# Designing a minibinder for a putative nitroreductase

The target is a putative nitroreductase TM1586 domain-containing protein from the Terrabacteria group.

Target sequence: MNTEVIRERKSVRTYKKQEIPEQTLDKVKNYLQKDTGLFEVPIEFTILNAKNDNVSSPVIIGADTYIAGKYRRQKNAEISFGYAFEKFVLYATSLGLGTVWLAATIDRKAFEKAVHLKEDEVMPAVTPLGFAAEKRSIREGMMRKGLKSDSRRPFEQLFFQDDFQKPLNQAASGIWNLPLEMVRLAPSATNKQPWRAVAEKDRVHFYEKKTKGYAKESTGDIQKVDLGIALCHFEIAAEESGLKGRFIQTDPGIPVAENTEYIATFELEG

Starting binder: MTKEELKEVLEFLESIEEFFEEKGGSDDNDDYLERLEELIDEVKEALKKDDYDDAIEKVSEFIFYNPR

Structure prediction before any mutation:
């Protein structure tokens, strides 16, 4: 996968009444069996059929297939979920399939029943899967036109050099330019863009800027899910650029505001 | 946005409300459903006043509630 897939990804709510070819669906099944979580937190995916599993969403037209993800409650689970679910979204995009993250706009009880959700598990989100319709519905088009849903905060408002006192100039961001730009373009719940990053010579530290009310017992801390999405985008861009590194969790001790939490560090090897 | 387009948006919003009236809500989308009810009322008022700028802004804000 590469950064072109990140740029191609879009939210698809209207689907052709066209079955996913068996060969393509087999690729999806094989991909979803892989351990794609982060920080050794596994994410379990289930492929569902709208009719057979009695699952639905009022904002989706034409999709017969849904993918649901769940995890067992534990440290880093929301981050791992965002990372793994977005990797799947991008993989599906590379196969020519449309998706959209859904959380609030689903028959949640039906989905949770279909995945046999246990008391110690959380199902933060699902996605339909299928071929995008050539024309979007008027309703979907109007809602997207009314929002600049692709709007993003300026690079220098999200990313910093050495500590939070010095904004990172995009033109002078060197090896971090493409990876951080892919983070800036990442999707987030209600477009809150909760990611902040502090770059150093050989590492980038990621932080969550918290929004009140975004952590819920039933669905977890959805902004940590967004941070997982950001880490996914960063890693794809880093790999495309030939950067070799890994995510670790060692807090650098950089002073933060009260509403800002350290999440992870990308550390270059060697 | 035209009056006819805003009427279609209203029908769509009402269909979402009807869906959750039938299926039931949950504590994880209480805020979404509360805002949806408010937005329906605001769009209806915009249609009565024939003044769509405020309605466009409010529809826009609604899409940011838990989208990805």
């Amino acid at each position: 996968m590469n950064t072109e897939v990140i740029r191609e990804r879009k939210s698809v709510r209207t689907y052709k009444k066209q079955e996913i070819p068996e060969q393509t669906l087999d690729k999806v099944k094989n991909y979803l069996q892989k351990d794609t979580g982060l920080f050794e937190v596994p994410i379990e995916f289930t492929i569902l059929n709208a009719k057979n599993d009695n699952v639905s969403s009022p904002v989706i037209i034409g999709a017969d297939t849904y993918i649901a993800g769940k995890y067992r409650r534990q440290k880093n689970a929301e981050i791992s979920f965002g990372y793994a679910f977005e990797k799947f979204v991008l993989y599906a995009t590379s196969l020519g399939l449309g998706t959209v993250w859904l959380a609030a706009t689903i028959d949640r009880k039906a989905f949770e029943k279909a995945v046999h959700l246990k008391e110690d598990e959380v199902m933060p989100a699902v996605t339909p899967l299928g071929f995008a319709a050539e024309k979007r519905s008027i309703r979907e088009g109007m809602m997207r036109k009314g929002l600049k849903s692709d709007s993003r905060r300026p690079f220098e408002q999200l990313f910093f050099q050495d500590d939070f006192q010095k904004p990172l100039n995009q033109a002078a961001s060197g090896i971090w330019n493409l990876p951080l730009e892919m983070v800036r373009l990442a999707p987030s719940a209600t477009n809150k863009q909760p990611w902040r990053a502090v770059a150093e010579k050989d590492r980038v530290h990621f932080y969550e800027k918290k929004t009140k009310g975004y952590a819920k017992e039933s669905t977890g801390d959805i902004q940590k899910v967004d941070l997982g999405i950001a880490l996914c985008h960063f890693e794809i861009a880093a790999e495309e650029s030939g950067l070799k590194g890994r995510f670790i969790q060692t807090d650098p001790g950089i002073p933060v505001a009260e509403n800002t939490e350290y999440i992870a560090t990308f550390e270059l090897e060697g | 946005m035209t009056k006819e387009e805003l009427k279609e948006v209203l029908e769509f919003l009402e269909s979402i409300e009807e869906f959750f009236e039938e299926k039931g809500g949950s504590d994880d989308n209480d805020d979404y459903l509360e805002r949806l009810e408010e937005l329906i009322d605001e769009v209806k008022e915009a249609l009565k006043k024939d003044d769509y700028d405020d309605a466009i802004e409010k529809v826009s804000e609604f899409i940011f509630y838990n989208p990805r």

Every structure and outcome here is a model's prediction, not a laboratory finding.

1. Should I prioritize E11→Q, F12→I, S60→E and P67→A when choosing binders to make? No; predicted binding falls. In helix 1, F12 rests on target V59 and R139, whereas isoleucine only grazes R139. The tail loses P67's backbone hydrogen bond to target T190. E60, in helix 3, gains a salt bridge to target K145, apparently too little compensation. Position 11 makes no lasting contact.

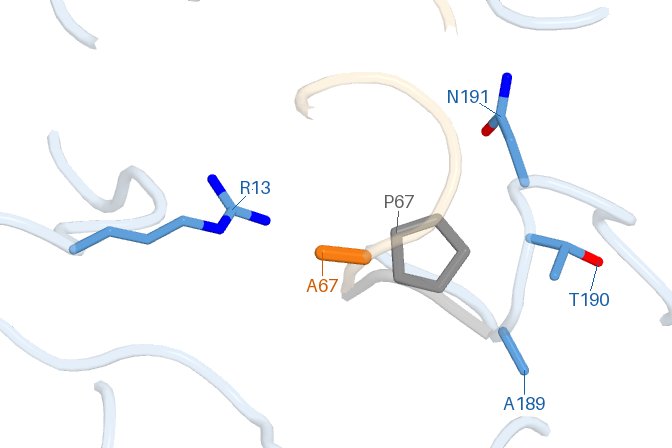
P67→A near target R13 and T190, with the old side chain gray, the new one orange and target residues blue. In every panel, a dashed line is a polar contact in that particular model; some don't hold up in repeat predictions, and the text doesn't count them.

2. Are K23→H, I63→W and F64→S likely to harm binding? No, they are predicted to be neutral. Histidine in helix 1 gives up a salt bridge to target D107, while the large W63 spreads from target L147 onto R13, V59 and M143. S64 makes only glancing contacts. Loss and gain may cancel.

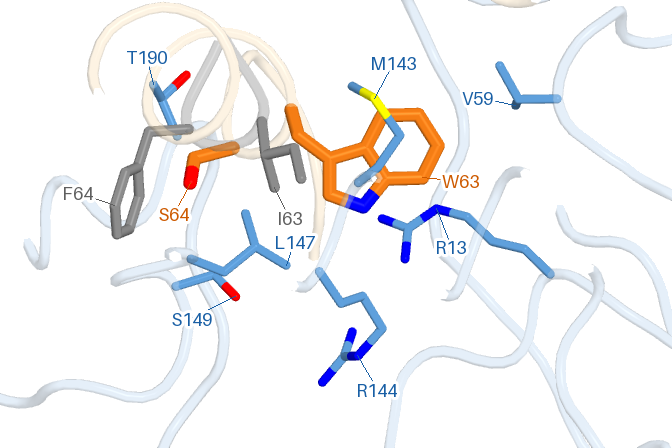
F64→S and I63→W near target R13, V59, M143 and L147.

3. May I ask whether F12→Y, F20→L and S60→V are bad news? Yes, predicted binding weakens. Y12 trades target V59 for M143, L20 in helix 1 leaves target P58 and T105, and valine cannot keep S60's hydrogen bond to the backbone of target G146. Binder D28 also loses its salt bridge to target R108. No single substitution can be blamed.

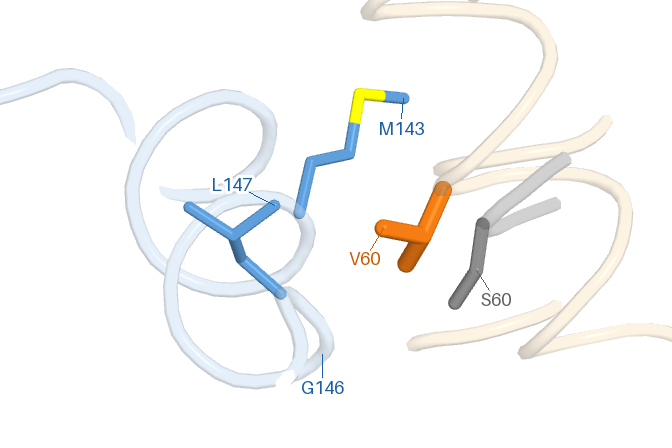
S60→V beside target M143, G146 and L147.

4. Should I prioritize L13→F, I56→M and P67→Q? Yes; predicted binding rises, and this design becomes the parent. Q67 replaces proline's backbone bond to target T190 with a hydrogen bond to target R13, a suitable partner for an amide. The flexible M56, in helix 3, reaches target L147, while position 13 stays off the interface. Binder E5 also gains a salt bridge to target K145. The credit may be shared.

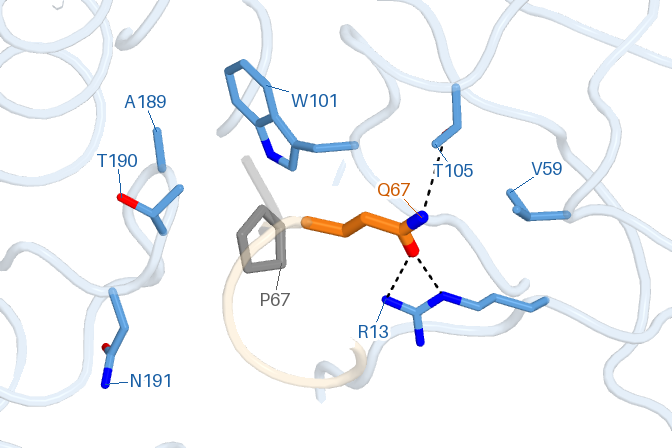
P67→Q near target R13 and T190.

5. Are E8→K, F19→A and E61→R likely to be harmful? Yes, predicted binding drops sharply, with no reliable placement of the binder. In the parent, F19 in helix 1 covers target S56, S57, P58 and D107, a span alanine cannot match. E8 and E61 have little or no contact, but reversing both charges could also matter beside a target rich in lysine and arginine.

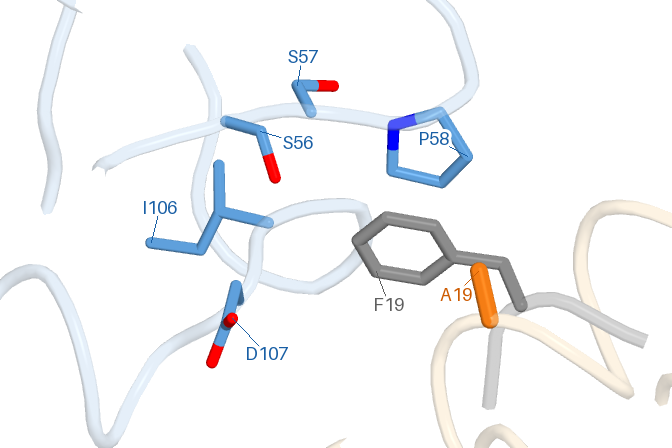
F19→A by target S56, S57, P58 and D107.

6. Might I ask whether F20→L, M56→F and Y65→K are bad news? Yes, predicted binding declines. Leucine only brushes the target's A104–I106 loop, F56 moves from target L147 to M142, and K65 keeps the tail's backbone bond to target T190 while adding one to N191. The salt bridges from binder E5 and D28 disappear, which may contribute.

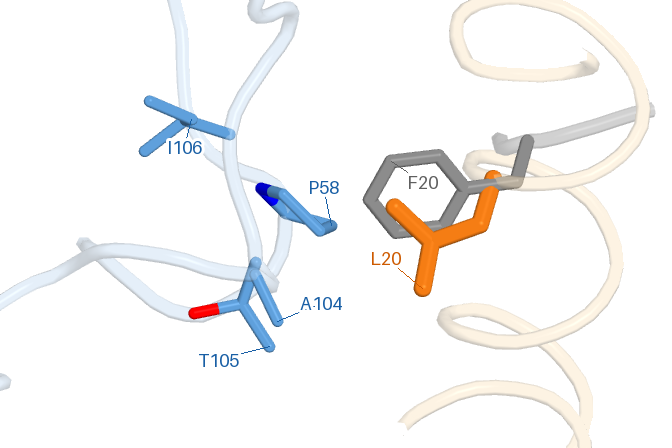
F20→L near target P58, A104, T105 and I106.

7. Does a design with K23→L, D27→E, S60→N and N66→Y deserve priority? No; predicted binding falls steeply. L23 cannot pair with the charge of target D107, E27 in helix 2 loses a backbone hydrogen bond to target K216, and N60 loses serine's bond to target L147. Binder D28 leaves its salt bridge and lies near the like-charged target E112. These polar losses probably outweigh Y66's new contact with target A104.

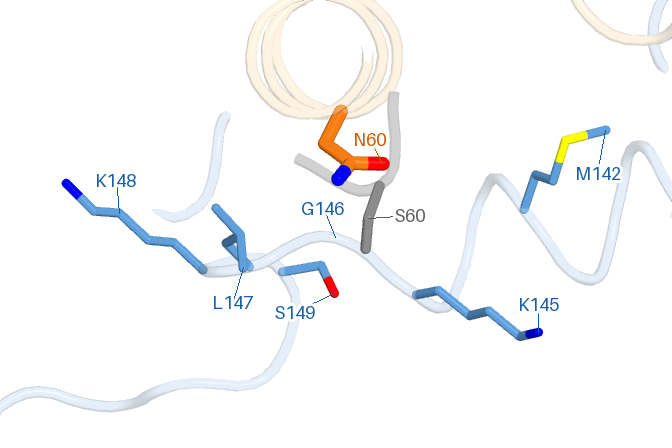
S60→N beside target G146 and L147.

8. Are D28→G, E61→L and R68→Q likely to be harmful? Yes, predicted binding is much weaker, and the binder shifts. The terminal R68 lies against target W101, S188 and A189, hydrogen-bonds to S11 and I222, and forms a salt bridge with D226. Shorter, neutral glutamine keeps only S188, suggesting a lost anchor. G28 also gives up target R108 and T219, while L61 picks up target G146.

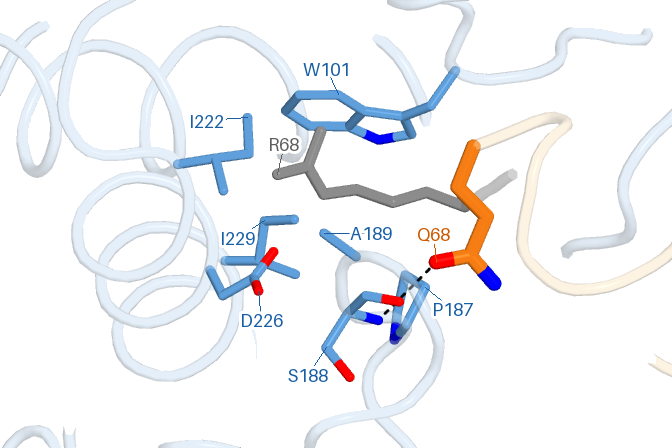
R68→Q among target W101, S188, I222 and D226.

9. Would you tell me whether V9→A, F20→Y, Q67→L and R68→E are bad news? Yes, very bad in the prediction, which finds no dependable pose. E68 would bring a negative charge toward target D226, and L67 cannot keep glutamine's side-chain hydrogen bonding near target R13. Both are plausible causes, although helix 1's contacts with target I138 and P58 may suffer too.

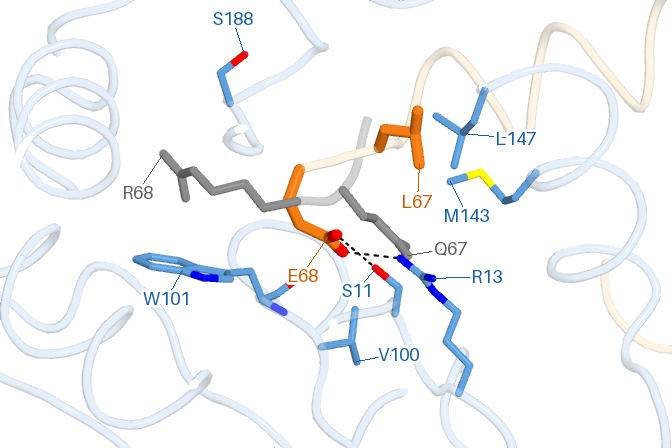
R68→E and Q67→L near target S11, R13, W101 and S188.

10. Should I prioritize V9→I, F12→M and R68→I? No; predicted binding falls. I68 retains nonpolar contact with target W101, S188 and A189 but loses the hydrogen bonds and the D226 salt bridge, so filling this pocket seems insufficient. I9 adds target M142, while M12 exchanges target V59 and I138 for R139.

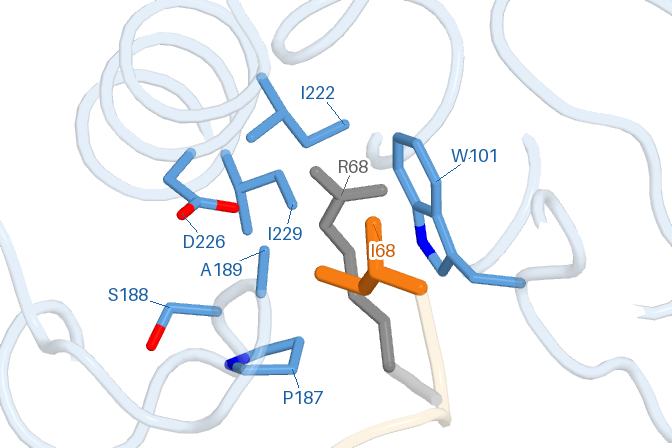
R68→I among target W101, A189, I222 and D226.

11. Are F19→Y, M56→W, Q67→E and R68→G likely to hurt? Yes, predicted binding drops a long way. Y19 gains hydrogen bonds to target S56 and D107, E67 forms a salt bridge with target R13, and W56 moves onto target M142. Glycine, however, vacates the arginine pocket, which probably overwhelms those gains.

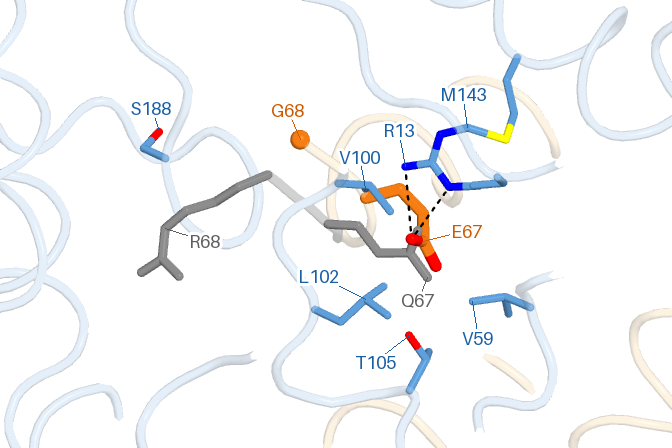
R68→G and Q67→E near target R13, L102 and S188.

12. May I ask whether N29→Q, S60→I, F64→L and N66→E are bad news? Neither good nor bad; predicted binding holds. In helix 2, the longer Q29 adds a hydrogen bond to the backbone of target I106. I60 loses serine's bond, L64 abandons phenylalanine's broad contact around target M142 and M143, and E66 makes little contact. Evidently the parent can do without S60 and F64 in this combination.

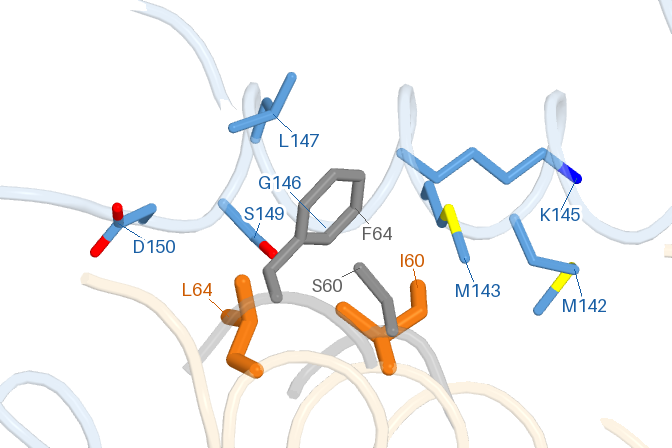
F64→L and S60→I near target M142, M143, G146 and L147.

13. Should I prioritize D28→I, F64→K, N66→Y and Q67→E? Yes; predicted binding rises, making this the new parent. E67 moves from target R13 into the L102–T105 loop, hydrogen-bonding to the backbone of A103, A104 and T105 and to T105's side chain. A carboxylate suits such a cluster of donors. Y66 adds a backbone bond to target T190, I28 stays against target R108 and T219 without a salt bridge, and K64 has only light contacts. Design 11 also had E67 but lacked R68, hinting that the two work together.

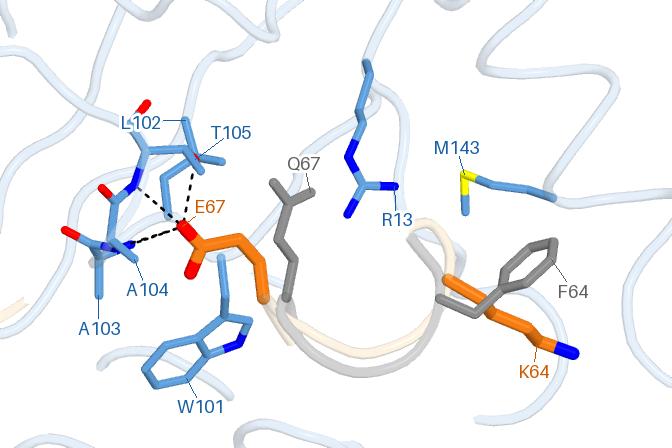
Q67→E and F64→K near target R13, L102–T105 and M143.

14. Are E5→R, S26→V and E67→R likely to be harmful? Yes, predicted binding collapses, leaving no trustworthy pose. Arginine is a donor, ill suited to replacing E67 against the target's backbone NH groups. R5 would also turn helix 1's salt bridge with target K145 into repulsion. S26, in a loop, only skims target R108 in the parent.

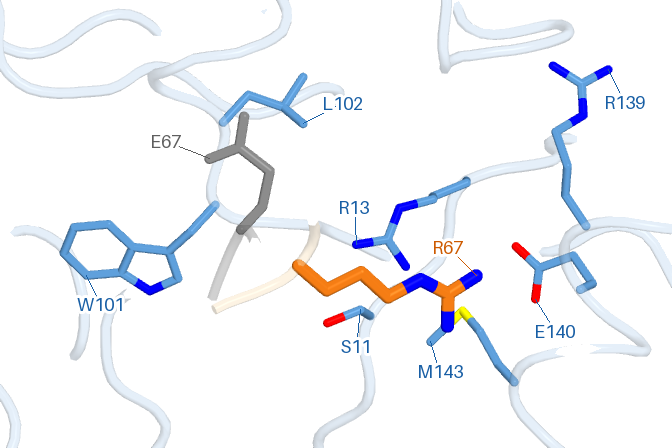
E67→R laid onto the parent's pose, near target R13, W101 and L102.

15. Might I ask whether F12→W, F20→I, Y66→A and E67→L are bad news? Yes, predicted binding is far weaker, and the binder moves. Nonpolar L67 leaves the target's A103–T105 loop for V59 and M143, and A66 loses the bond to target T190. W12 lets go of target V59, and I20 keeps only target T105. Disruption of the tail is a likely cause.

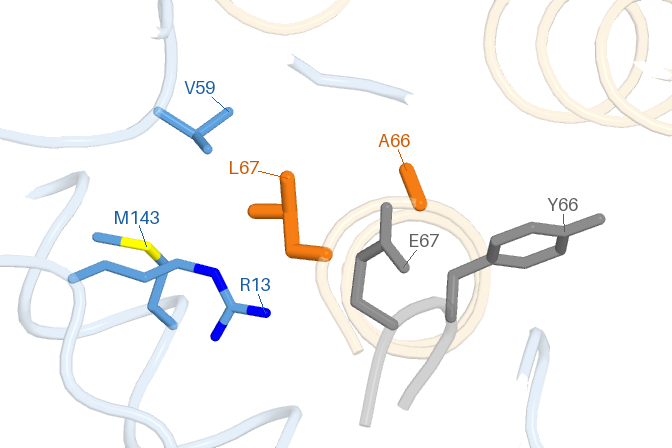
E67→L and Y66→A near target R13, V59 and M143, with the parent laid onto the new pose.

16. Should I prioritize E8→R, E61→K, K64→R and E67→K? No; predicted binding plunges, and no convincing pose emerges. Lysine cannot accept the hydrogen bonds E67 receives from the target's loop. The other positions have modest contacts in the parent, around target I138, L147 and M143, but reversing three acidic residues may add repulsion.

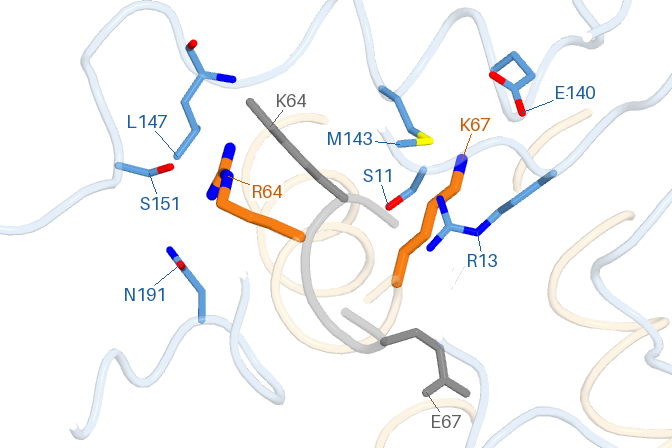
E67→K and K64→R laid onto the parent's pose, near target R13, M143 and L147.

17. Are F20→L, N29→Q and V59→A likely to be harmful? No, they are predicted to be beneficial, and this design becomes the parent. Q29 bonds to the backbone of both target A104 and I106 and rests against R108, while binder D27 gains a bond to target E217. L20 loses most of phenylalanine's contact, though binder F19 now reaches target I106. A59, in helix 3, just brushes target M142. Q29's reach may help, but it also appeared in neutral design 12. L20's presence here shows that it need not cause declines like those of designs 3 and 6.

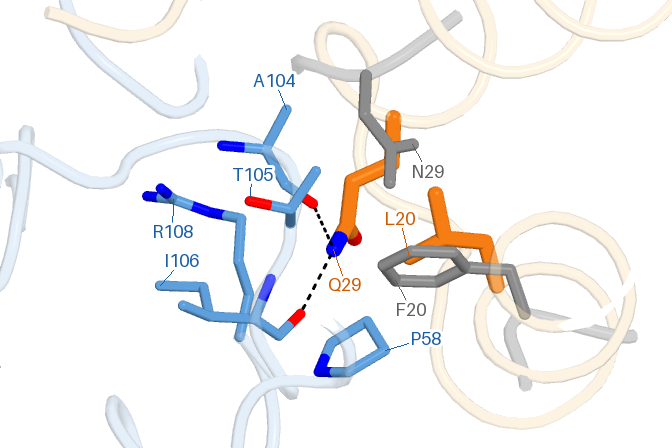
N29→Q and F20→L near target P58, A104, I106 and R108.

18. Could you tell me whether V9→A, K23→H and E61→D are bad news? Neither good nor bad; predicted binding is about the same, and the parent stays. A9 still touches target M142, H23 replaces the salt bridge to target D107 with a hydrogen bond, and D61 loses only a faint contact with target S149.

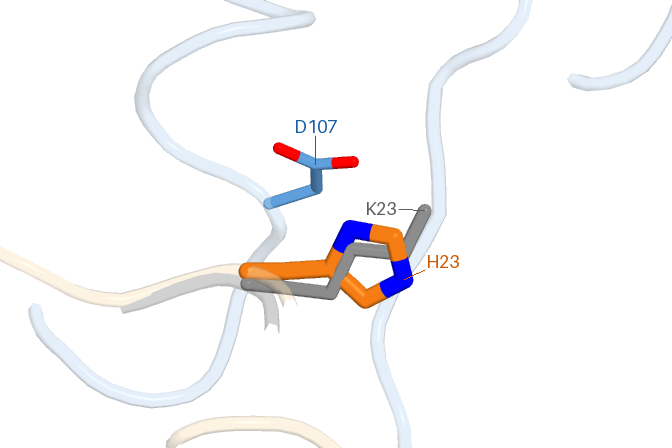
K23→H beside target D107.

Design 17 is the best overall, with a confidently modelled interface and far better predicted binding than the start. It carries L13→F, F20→L, D28→I, N29→Q, I56→M, V59→A, F64→K, N66→Y and P67→E.

Final binder: MTKEELKEVLEFFESIEEFLEEKGGSDIQDDYLERLEELIDEVKEALKKDDYDDAMEKASEFIKYYER

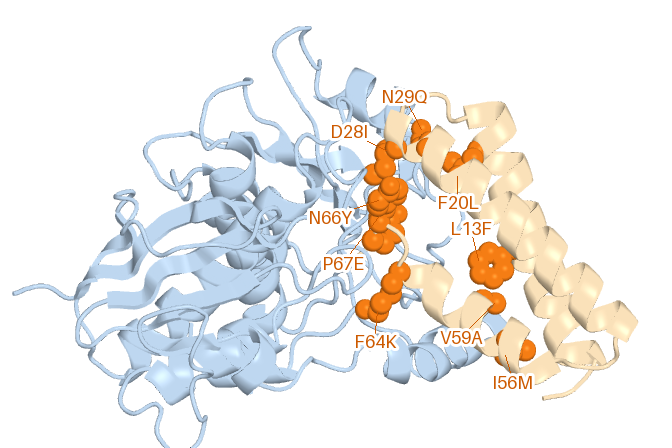
The final complex, with the target pale blue, the binder pale orange and side chains that differ from the start as orange spheres.

The predictions favor, above all, a tail ending in E67 and R68. Position 67 is best served by a carboxylate facing the target's A103–T105 backbone, and position 68 by a long, positive side chain reaching past target W101 to D226. The tail's backbone also bonds to target T190, and binder K64 pairs with target D150.

In helix 1, they favor keeping F12 against target V59 and R139, I16 and F19 against target P58, and lysine or histidine at 23 beside target D107. In helix 2, they favor an amide at 29 for the target's A104–I106 backbone, with D27 and D31 near target K216. In helix 3, a nonpolar residue at 63 suits the area around target M143. Binder positions 9, 20, 28, 60 and 64 accept some variation.

Although no substitution was tested alone, the predictions argue against replacing R68 or F12, putting a basic or nonpolar residue at 67, and turning several of the binder's acidic residues positive.